Fitting a minibinder to a putative gamma-glutamylcyclotransferase

A lone phenylalanine is the only aromatic residue in this binding site on a putative gamma-glutamylcyclotransferase from Caenispirillum. It sits on a strand, amid valines, prolines and a leucine, with charged residues and loops around the edges. The binder is a 63-residue protein that lays two helices across this surface.

The target sequence, which may be one domain of the protein: MAFLYTNGDHHAAEALFVFGSLMDLDLMARVIGRDAAHVRMAPASIRGFQRRRVAGEHYPVLVPKPDGLVDGRLVEGLTAADIDRVHFYEGDVYELVPVTATTEDGRRVTALVFLDTGAIDVSHDGWDFDAWVQTERSMALALAERLMTYYGRISLREVEGIWARIKDQVDSLYGYDEEAMAAEARAYP

The starting binder: MRLEDYLPEDATEEEIKDLYMELLRAMAMRNFEPFGASVDEIYEFYEKVYPRLREKYREAREQ

Predicted complex (target, then binder):
């Protein structure tokens, strides 16, 4: 994880701008591996980007867009160790970079945001948090729980090599099979 | 300004990545003074060039 140092300010805690699944506080708690009672989330936005769904996945990435505005959350109360765990969760295809975020009351804050390093295939679809909560949240929590058991045991690079296996393990535990469920629905109208 | 002027044809994978990320950082902080261009000029140029920069970086990384 990259460390960011303020230029002498006594506010050591780093703020994170989240724009996808980590807007869910339960997911954040699973990722940082501790109670999120001291984690604060507030509405915020960034300019110059738009949110797009990663091709073949259920989570978003930011893409440059001249007049774009992304509504997300400013997250405070995270330690450097928490952010290191979040980076592990996000994977090595992302880097943390500074971003100017604007709070609801118009205050401008320098925070960190994950931007992809150019390796991600982006779909033309948008990504909607409420839809994600309804359809993907439970699976995402299970995936995070399983993935974070590897934190501190394998490198960021190694995570990419096992991601498909983790996803298959979680899918098997939940018994999810869209074709089998569709076939069952047709058999019992 | 022409952002392609900062990326020579024989640029290494690291040089391509460095430019790619520097431009993203500038957009994230909305600080375009180092490039000597307006916001509109930079984003218009990116719409024409950005996919090629991204693809060139992906090709270099996958080799």
């Amino acid at each position: 994880m990259a460390f960011l140092y303020t230029n002498g300010d006594h506010h050591a805690a780093e703020a994170l701008f989240v724009f996808g699944s980590l807007m869910d506080l339960d997911l954040m708690a699973r990722v940082i591996g501790r109670d999120a009672a001291h984690v604060r989330m507030a509405p915020a936005s960034i300019r110059g980007f738009q949110r797009r769904r990663v091709a073949g996945e259920h989570y978003p990435v930011l893409v440059p867009k001249p007049d774009g505005l992304v509504d997300g959350r400013l997250v405070e109360g995270l330690t450097a160790a928490d952010i290191d765990r979040v980076h592990f969760y996000e994977g090595d295809v992302y880097e943390l970079v500074p971003v100017t975020a604007t709070t609801e009351d118009g205050r401008r804050v320098t925070a960190l945001v994950f931007l992809d390093t150019g390796a991600i295939d982006v779909s033309h679809d948008g990504w909607d948090f409420d839809a994600w909560v309804q359809t993907e949240r439970s699976m995402a929590l299970a995936l995070a729980e399983r993935l974070m058991t590897y934190y501190g045991r394998i490198s960021l690079r190694e995570v990419e090599g096992i991601w498909a296996r983790i996803k298959d393990q979680v899918d098997s535990l939940y018994g999810y099979d869209e074709e089998a469920m569709a076939a069952e629905a047709r058999a019992y109208p | 300004m022409r952002l392609e002027d900062y990326l020579p044809e024989d640029a290494t994978e690291e040089e391509i990545k460095d430019l790619y990320m520097e431009l993203l950082r500038a957009m994230a902080m909305r600080n375009f003074e180092p490039f000597g261009a307006s916001v509109d000029e930079i984003y218009e140029f990116y719409e024409k060039v950005y996919p090629r920069l991204r693809e060139k970086y992906r090709e270099a990384r996958e080799q």

Every structure and every change in binding described here is computed from modelled interfaces, not measured. Each mutant is compared with the parent, meaning the best design so far. Mutations are always in the binder, and they come in pairs, so their separate effects are a matter of inference.

1. What happens with Y to D at position 20 and M to H at position 29? Both sit in the first helix, where Y20 lies against the target's T117 and G118, and M29 against its P98 and V99. The pair is expected to reduce affinity sharply. The mutant cannot be placed reliably, so its contacts are unknown, but trading two largely nonpolar side chains for polar ones plausibly weakens both patches.

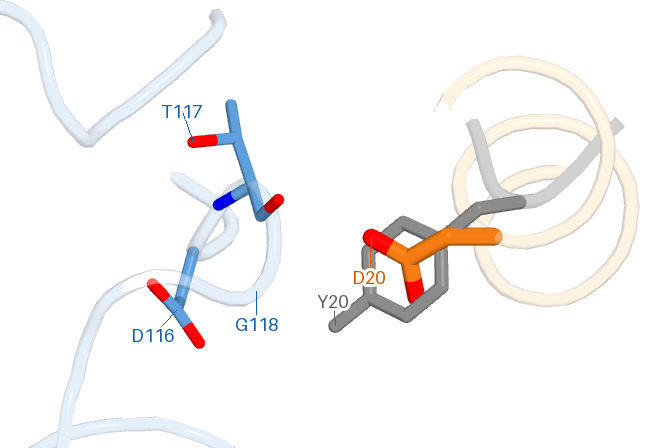
Y to D at position 20 near target D116, T117 and G118, with the old side chain gray, the new one orange and target residues blue. Here and below, any dashes link polar atoms that lie close in one sampled model; the text counts only contacts that most of the models share.

2. How does the second helix take Y to R at position 43 and R to K at position 54? Y43 rests on the target's K65 and P66. R54 forms a salt bridge with target D116, touches G118 and hydrogen bonds to the backbone of I120. This mutant is predicted to bind worse, and its position on the target is uncertain. Lysine keeps the charge but offers fewer hydrogen bonds than arginine, while the new R43 may be repelled by the target's K65.

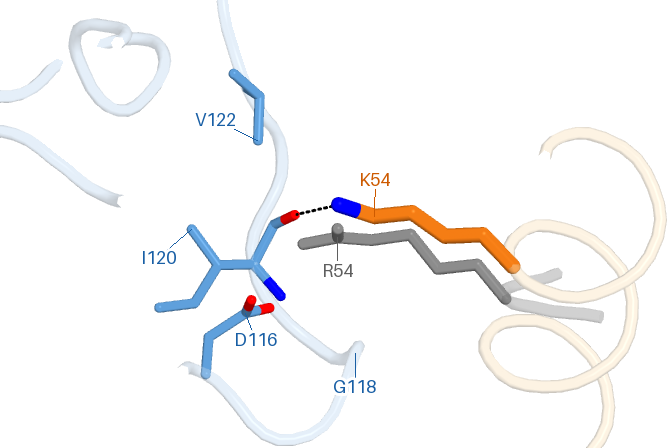
R to K at position 54, with target D116, G118, I120 and V122.

3. What if Y to D at position 20 is paired with R to F at position 54? Both original residues meet the target loop around G118, the tyrosine through its ring and the arginine largely through polar bonds. The combination is predicted to be severely damaging. No dependable structure emerges, though phenylalanine cannot supply a salt bridge or side-chain hydrogen bond, and aspartate covers far less surface than tyrosine.

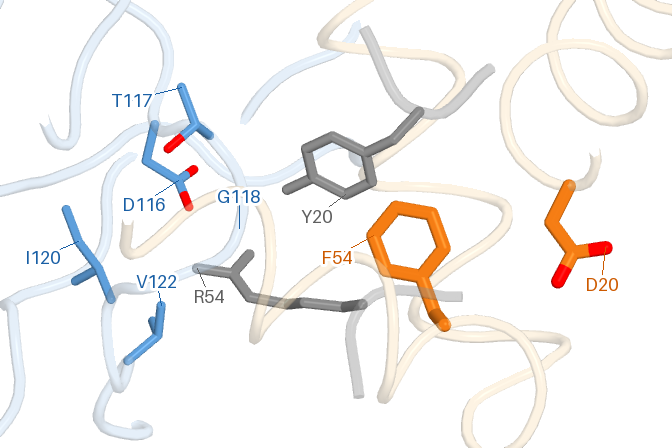
Y to D at position 20 and R to F at position 54, overlaid on the parent's pose, with target D116, T117, G118, I120 and V122.

4. Do L to F at position 24 and A to W at position 28 suit the hydrophobic center? L24 touches the target's L115. A28 nestles against target F49 and V99, and its backbone hydrogen bonds to that of T100. The mutations are predicted to destabilize the complex greatly. The binding arrangement is unresolved, but crowding is a reasonable guess, since tryptophan needs much more room than alanine.

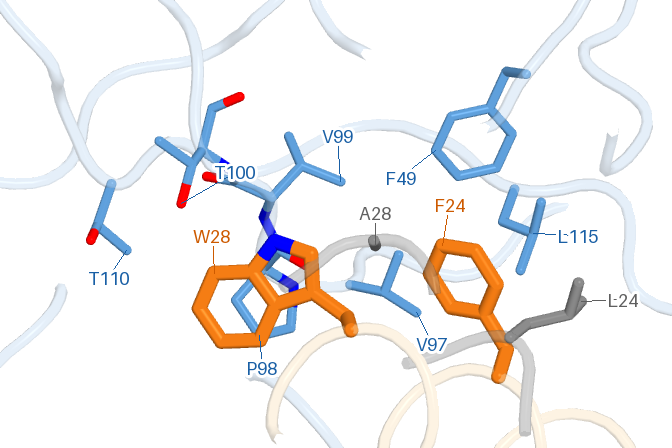
A to W at position 28 and L to F at position 24, with target F49, V97, P98, V99, T100, T110 and L115.

5. What about Y to D at position 20 alongside M to W at position 21? These neighbors both contact the target's T117, with Y20 also reaching G118 and M21 reaching E95. Predicted binding is much worse, again without a trustworthy structure. Aspartate at position 20 has now accompanied a large loss with three different partners, which makes it a suspect, perhaps because it puts negative charge near the target's D116.

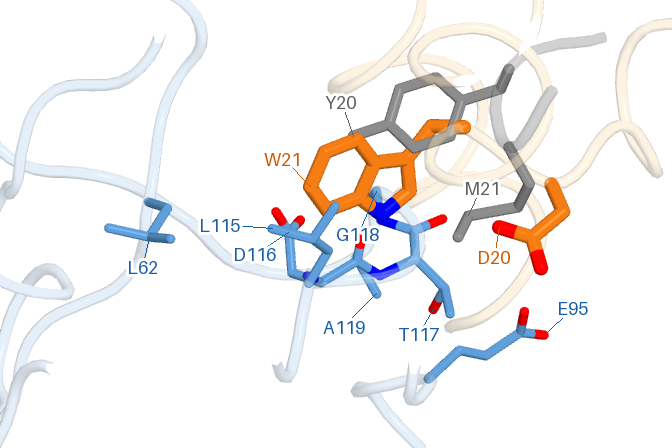
M to W at position 21 and Y to D at position 20, superimposed on the parent's pose, with target L62, E95, L115, D116, T117, G118 and A119.

6. Where do M to N at position 21 and Y to N at position 57 lead? M21 touches the target's E95 and T117, and Y57, in the second helix, covers T117 and G118. The pair is predicted to diminish binding. How the mutant docks is unclear. Asparagine is short, polar and a poor helix former, so it may cost both contact surface and helical stability.

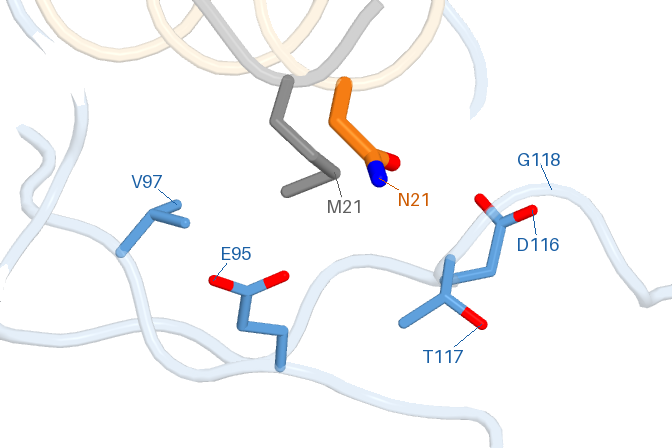
M to N at position 21, with target E95, V97, D116, T117 and G118.

7. How do L to Y at position 24 and M to N at position 29 fare? The leucine meets the target's L115, and the methionine its P98 and V99. Together they are expected to reduce affinity. Y24 reaches target F49, P64, L115 and D116 and hydrogen bonds to the backbone of L62, but N29 only grazes P98. The binder's K17 also loses its salt bridge to target E95. The tyrosine's wider reach apparently fails to offset what is lost elsewhere.

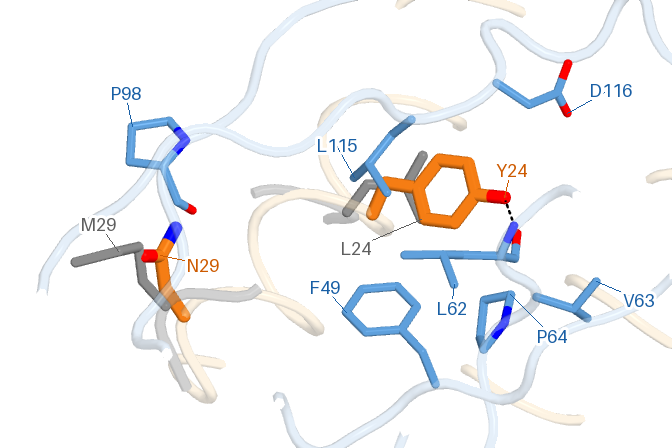
L to Y at position 24 and M to N at position 29, with target F49, L62, V63, P64, P98, L115 and D116.

8. What comes of R to E at position 30 and Y to I at position 46? R30, in the loop between the helices, lies near the target's R47, another positive charge. Y46, in the second helix, has no consistent contact with the target. These mutations are expected to enhance affinity greatly, and the mutant becomes the parent. E30 forms salt bridges with target R47 and R108, I46 settles against P64, and the binder shifts, bringing its M27 onto target F49 and its Y43 onto P64. Turning repulsion into attraction is a likely cause, though the isoleucine may share the credit.

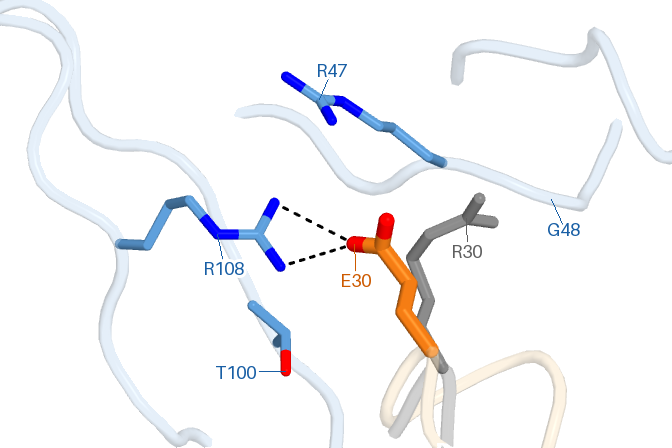
R to E at position 30, with target R47, G48, T100 and R108.

9. What follows from E to Q at position 30 and Y to E at position 50? E30 pairs with the target's R47 and R108, while Y50, in the second helix, only brushes G118, I120 and V122. The mutant is predicted to bind worse. Q30 still touches R47 but forms no salt bridges, and E50 makes no lasting contact. This suggests that the charge at position 30 matters, although E50 may also be unwelcome near the target's acidic D116 and D121.

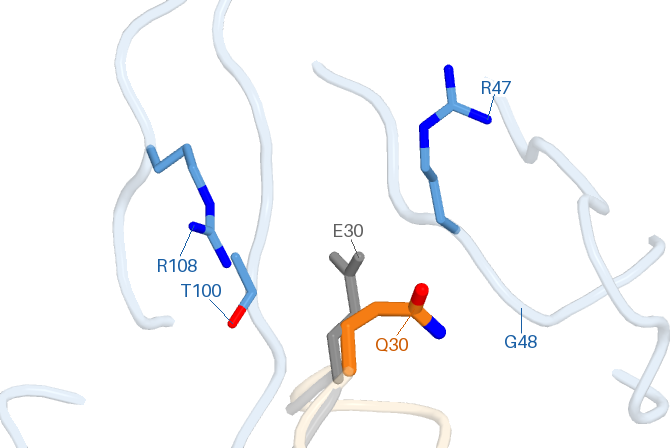
E to Q at position 30, with target R47, G48, T100 and R108.

10. Does anything change with D to V at position 40 and R to Y at position 54? D40, in the second helix, just skims the target's P66. R54 now hydrogen bonds to the backbone of target G118, A119 and I120 and forms a salt bridge with D121. The changes are predicted to destabilize the complex. V40 makes no persistent contact, and Y54 touches and hydrogen bonds to D121 without the backbone bonds. A neutral ring seems a poor substitute for arginine's charge and spread of hydrogen bond donors.

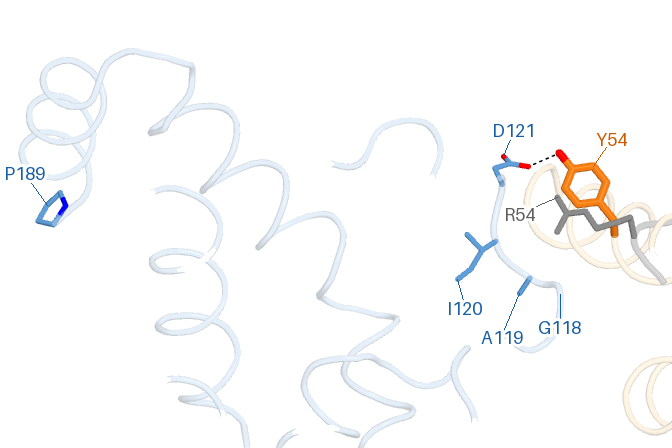
R to Y at position 54, with target G118, A119, I120, D121 and P189.

11. What is the effect of A to M at position 28 and Y to H at position 57? A28 sits against the target's F49 and V99, while Y57 hydrogen bonds to the backbone of T117 and covers G118 and A119. A steep drop in affinity is expected. M28 keeps alanine's contacts and adds target V113 and L115, but H57 retains only A119. The binder's R54 also loses its bond to target G118. The smaller ring may leave that loop poorly held, and methionine may strain a snug fit.

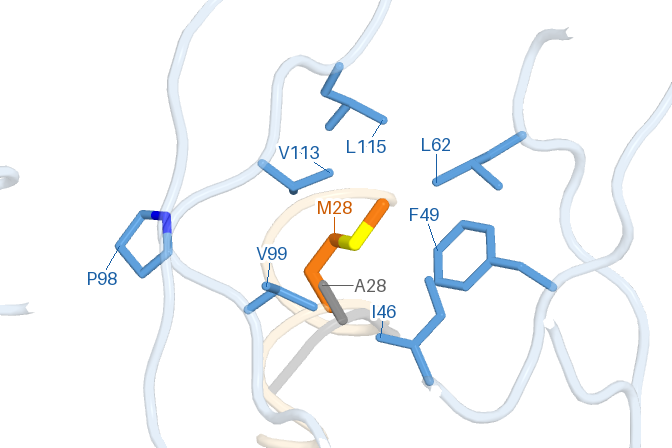
A to M at position 28, with target I46, F49, L62, P98, V99, V113 and L115.

12. How about K to Q at position 17 and I to V at position 46? K17, in the first helix, touches the target's T117, and I46 touches P64. The pair is predicted to be tolerated, with binding about the same, and the parent stays. V46 still meets P64, and Q17 hydrogen bonds to the T117 backbone as the binder's Y57 loses its own bond there. The mutations appear mild enough to preserve the fit.

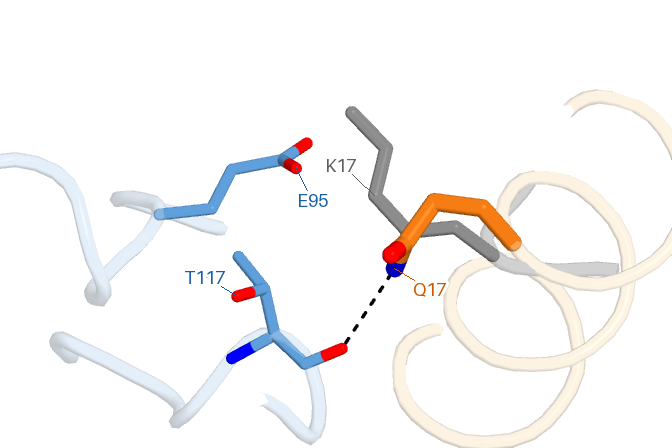
K to Q at position 17, with target E95 and T117.

13. What do M to V at position 27 and Y to R at position 50 do? M27, in the first helix, lies on the target's G48 and F49, and Y50 has only glancing contact with G118, I120 and V122. The pair is predicted to boost binding, making this mutant the parent. V27 keeps methionine's contacts, while R50 hydrogen bonds to the backbone of target I120 and P189. Those bonds probably help, and positive charge suits this acidic neighborhood, but valine's part cannot be separated.

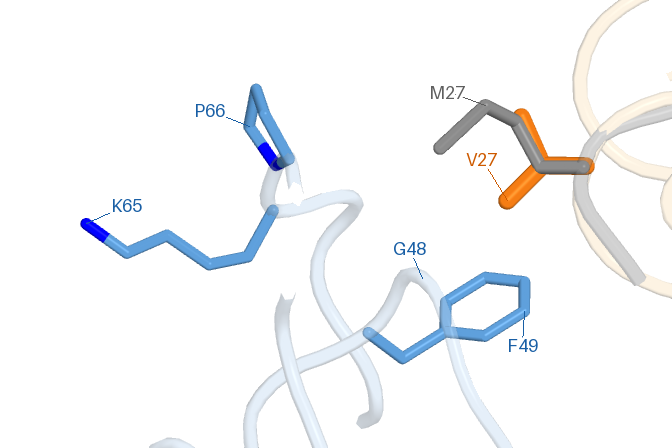
M to V at position 27, with target G48, F49, K65 and P66.

14. How does the first helix respond to Y to Q at position 20 and M to Y at position 29? Y20 covers the target's T117 and G118, and M29 its P98 and V99. The result is predicted to be highly damaging. Q20 swaps ring packing for a hydrogen bond to the T117 backbone, and Y29 touches target P98, T100 and T110 but leaves V99. The binder's L24 also parts from target L115. New polar bonds seem unable to replace the lost nonpolar fit.

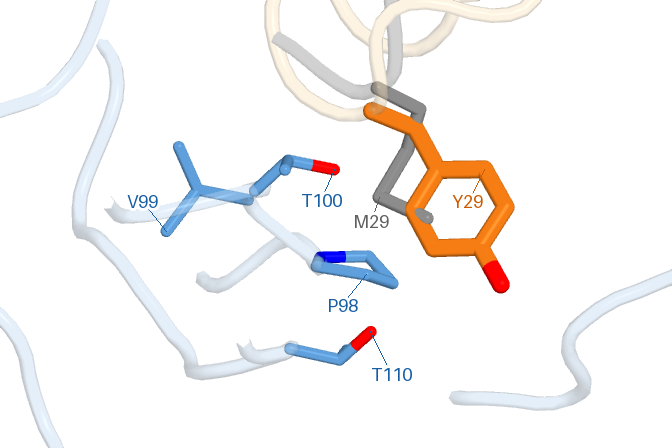
M to Y at position 29, with target P98, V99, T100 and T110.

15. What results from Y to D at position 43 and Y to F at position 57? Y43 hydrogen bonds to the backbone of the target's G48 and spreads over P64, K65 and P66. Y57 bonds to the T117 backbone and covers G118 and A119. This mutant is predicted to bind far worse. The binder shifts, D43 scarcely reaches P64, and F57 holds only A119. Losing Y43's broad footprint is a plausible cause, possibly compounded by the missing hydroxyl at position 57.

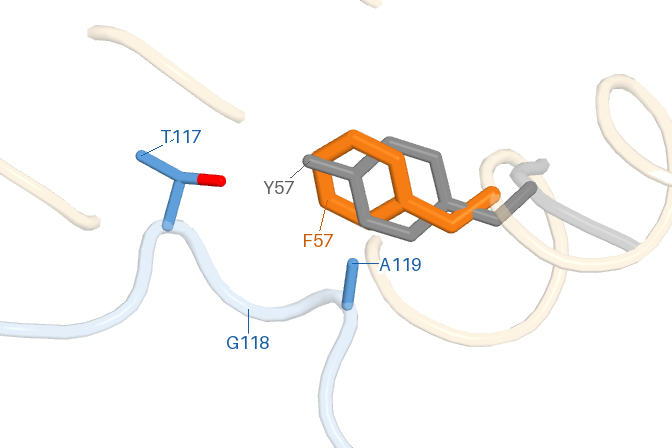
Y to F at position 57, with target T117, G118 and A119.

16. And K to L at position 17 with Y to W at position 57? Both original residues meet the target's T117, and Y57 also lies over G118 and A119. The mutations are predicted to diminish binding substantially. L17 still touches T117, and W57 keeps the backbone hydrogen bond and the A119 contact. Target G118 loses its contact with position 57 and its bond to the binder's R54, but such modest changes do not readily explain so large a loss.

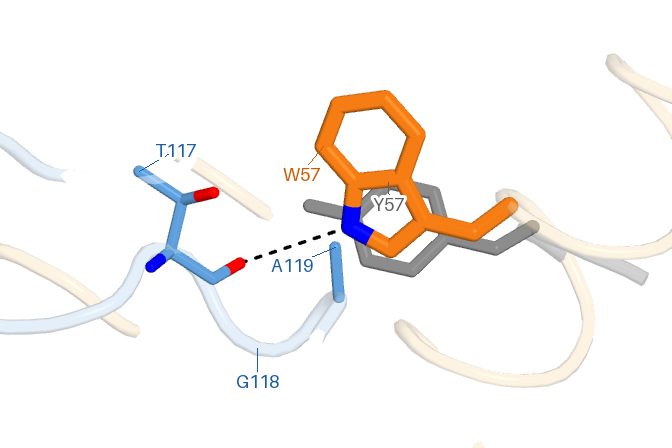
Y to W at position 57, with target T117, G118 and A119.

The best design is mutant 13, which carries M to V at position 27, R to E at position 30, Y to I at position 46 and Y to R at position 50. It is predicted to bind far better than the starting binder, with a confidently modelled interface.

Its sequence: MRLEDYLPEDATEEEIKDLYMELLRAVAMENFEPFGASVDEIYEFIEKVRPRLREKYREAREQ

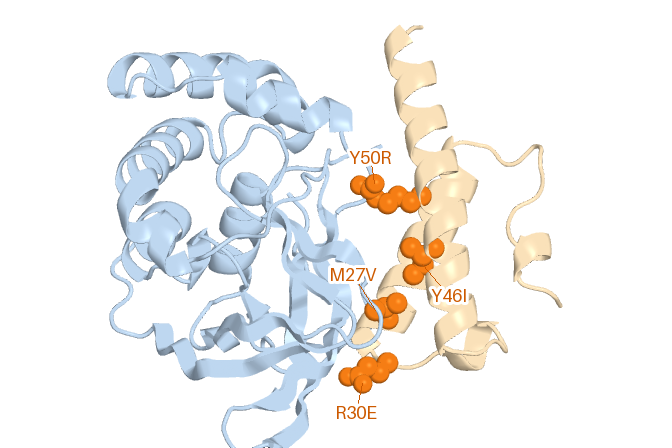
The final complex, with the target pale blue, the binder pale orange and side chains that differ from the start as orange spheres.

The predictions favor a compact hydrophobic center flanked by complementary charges. Binder L24, V27, A28 and M29 cover the target's F49, V99, L115 and their neighbors, and a branched nonpolar residue at position 46 meets target P64. Position 30 suits an acid facing target R47 and R108, while arginines at positions 50 and 54 suit the backbone around target I120 and the nearby D121. Tyrosines at positions 20, 43 and 57 lie across the target's loops, and every mutant replacing one is predicted to bind worse. Although no mutation is tested alone, the predictions argue against bulk at position 28, small polar residues at positions 20, 21, 29 and 43, and positive charge at position 30.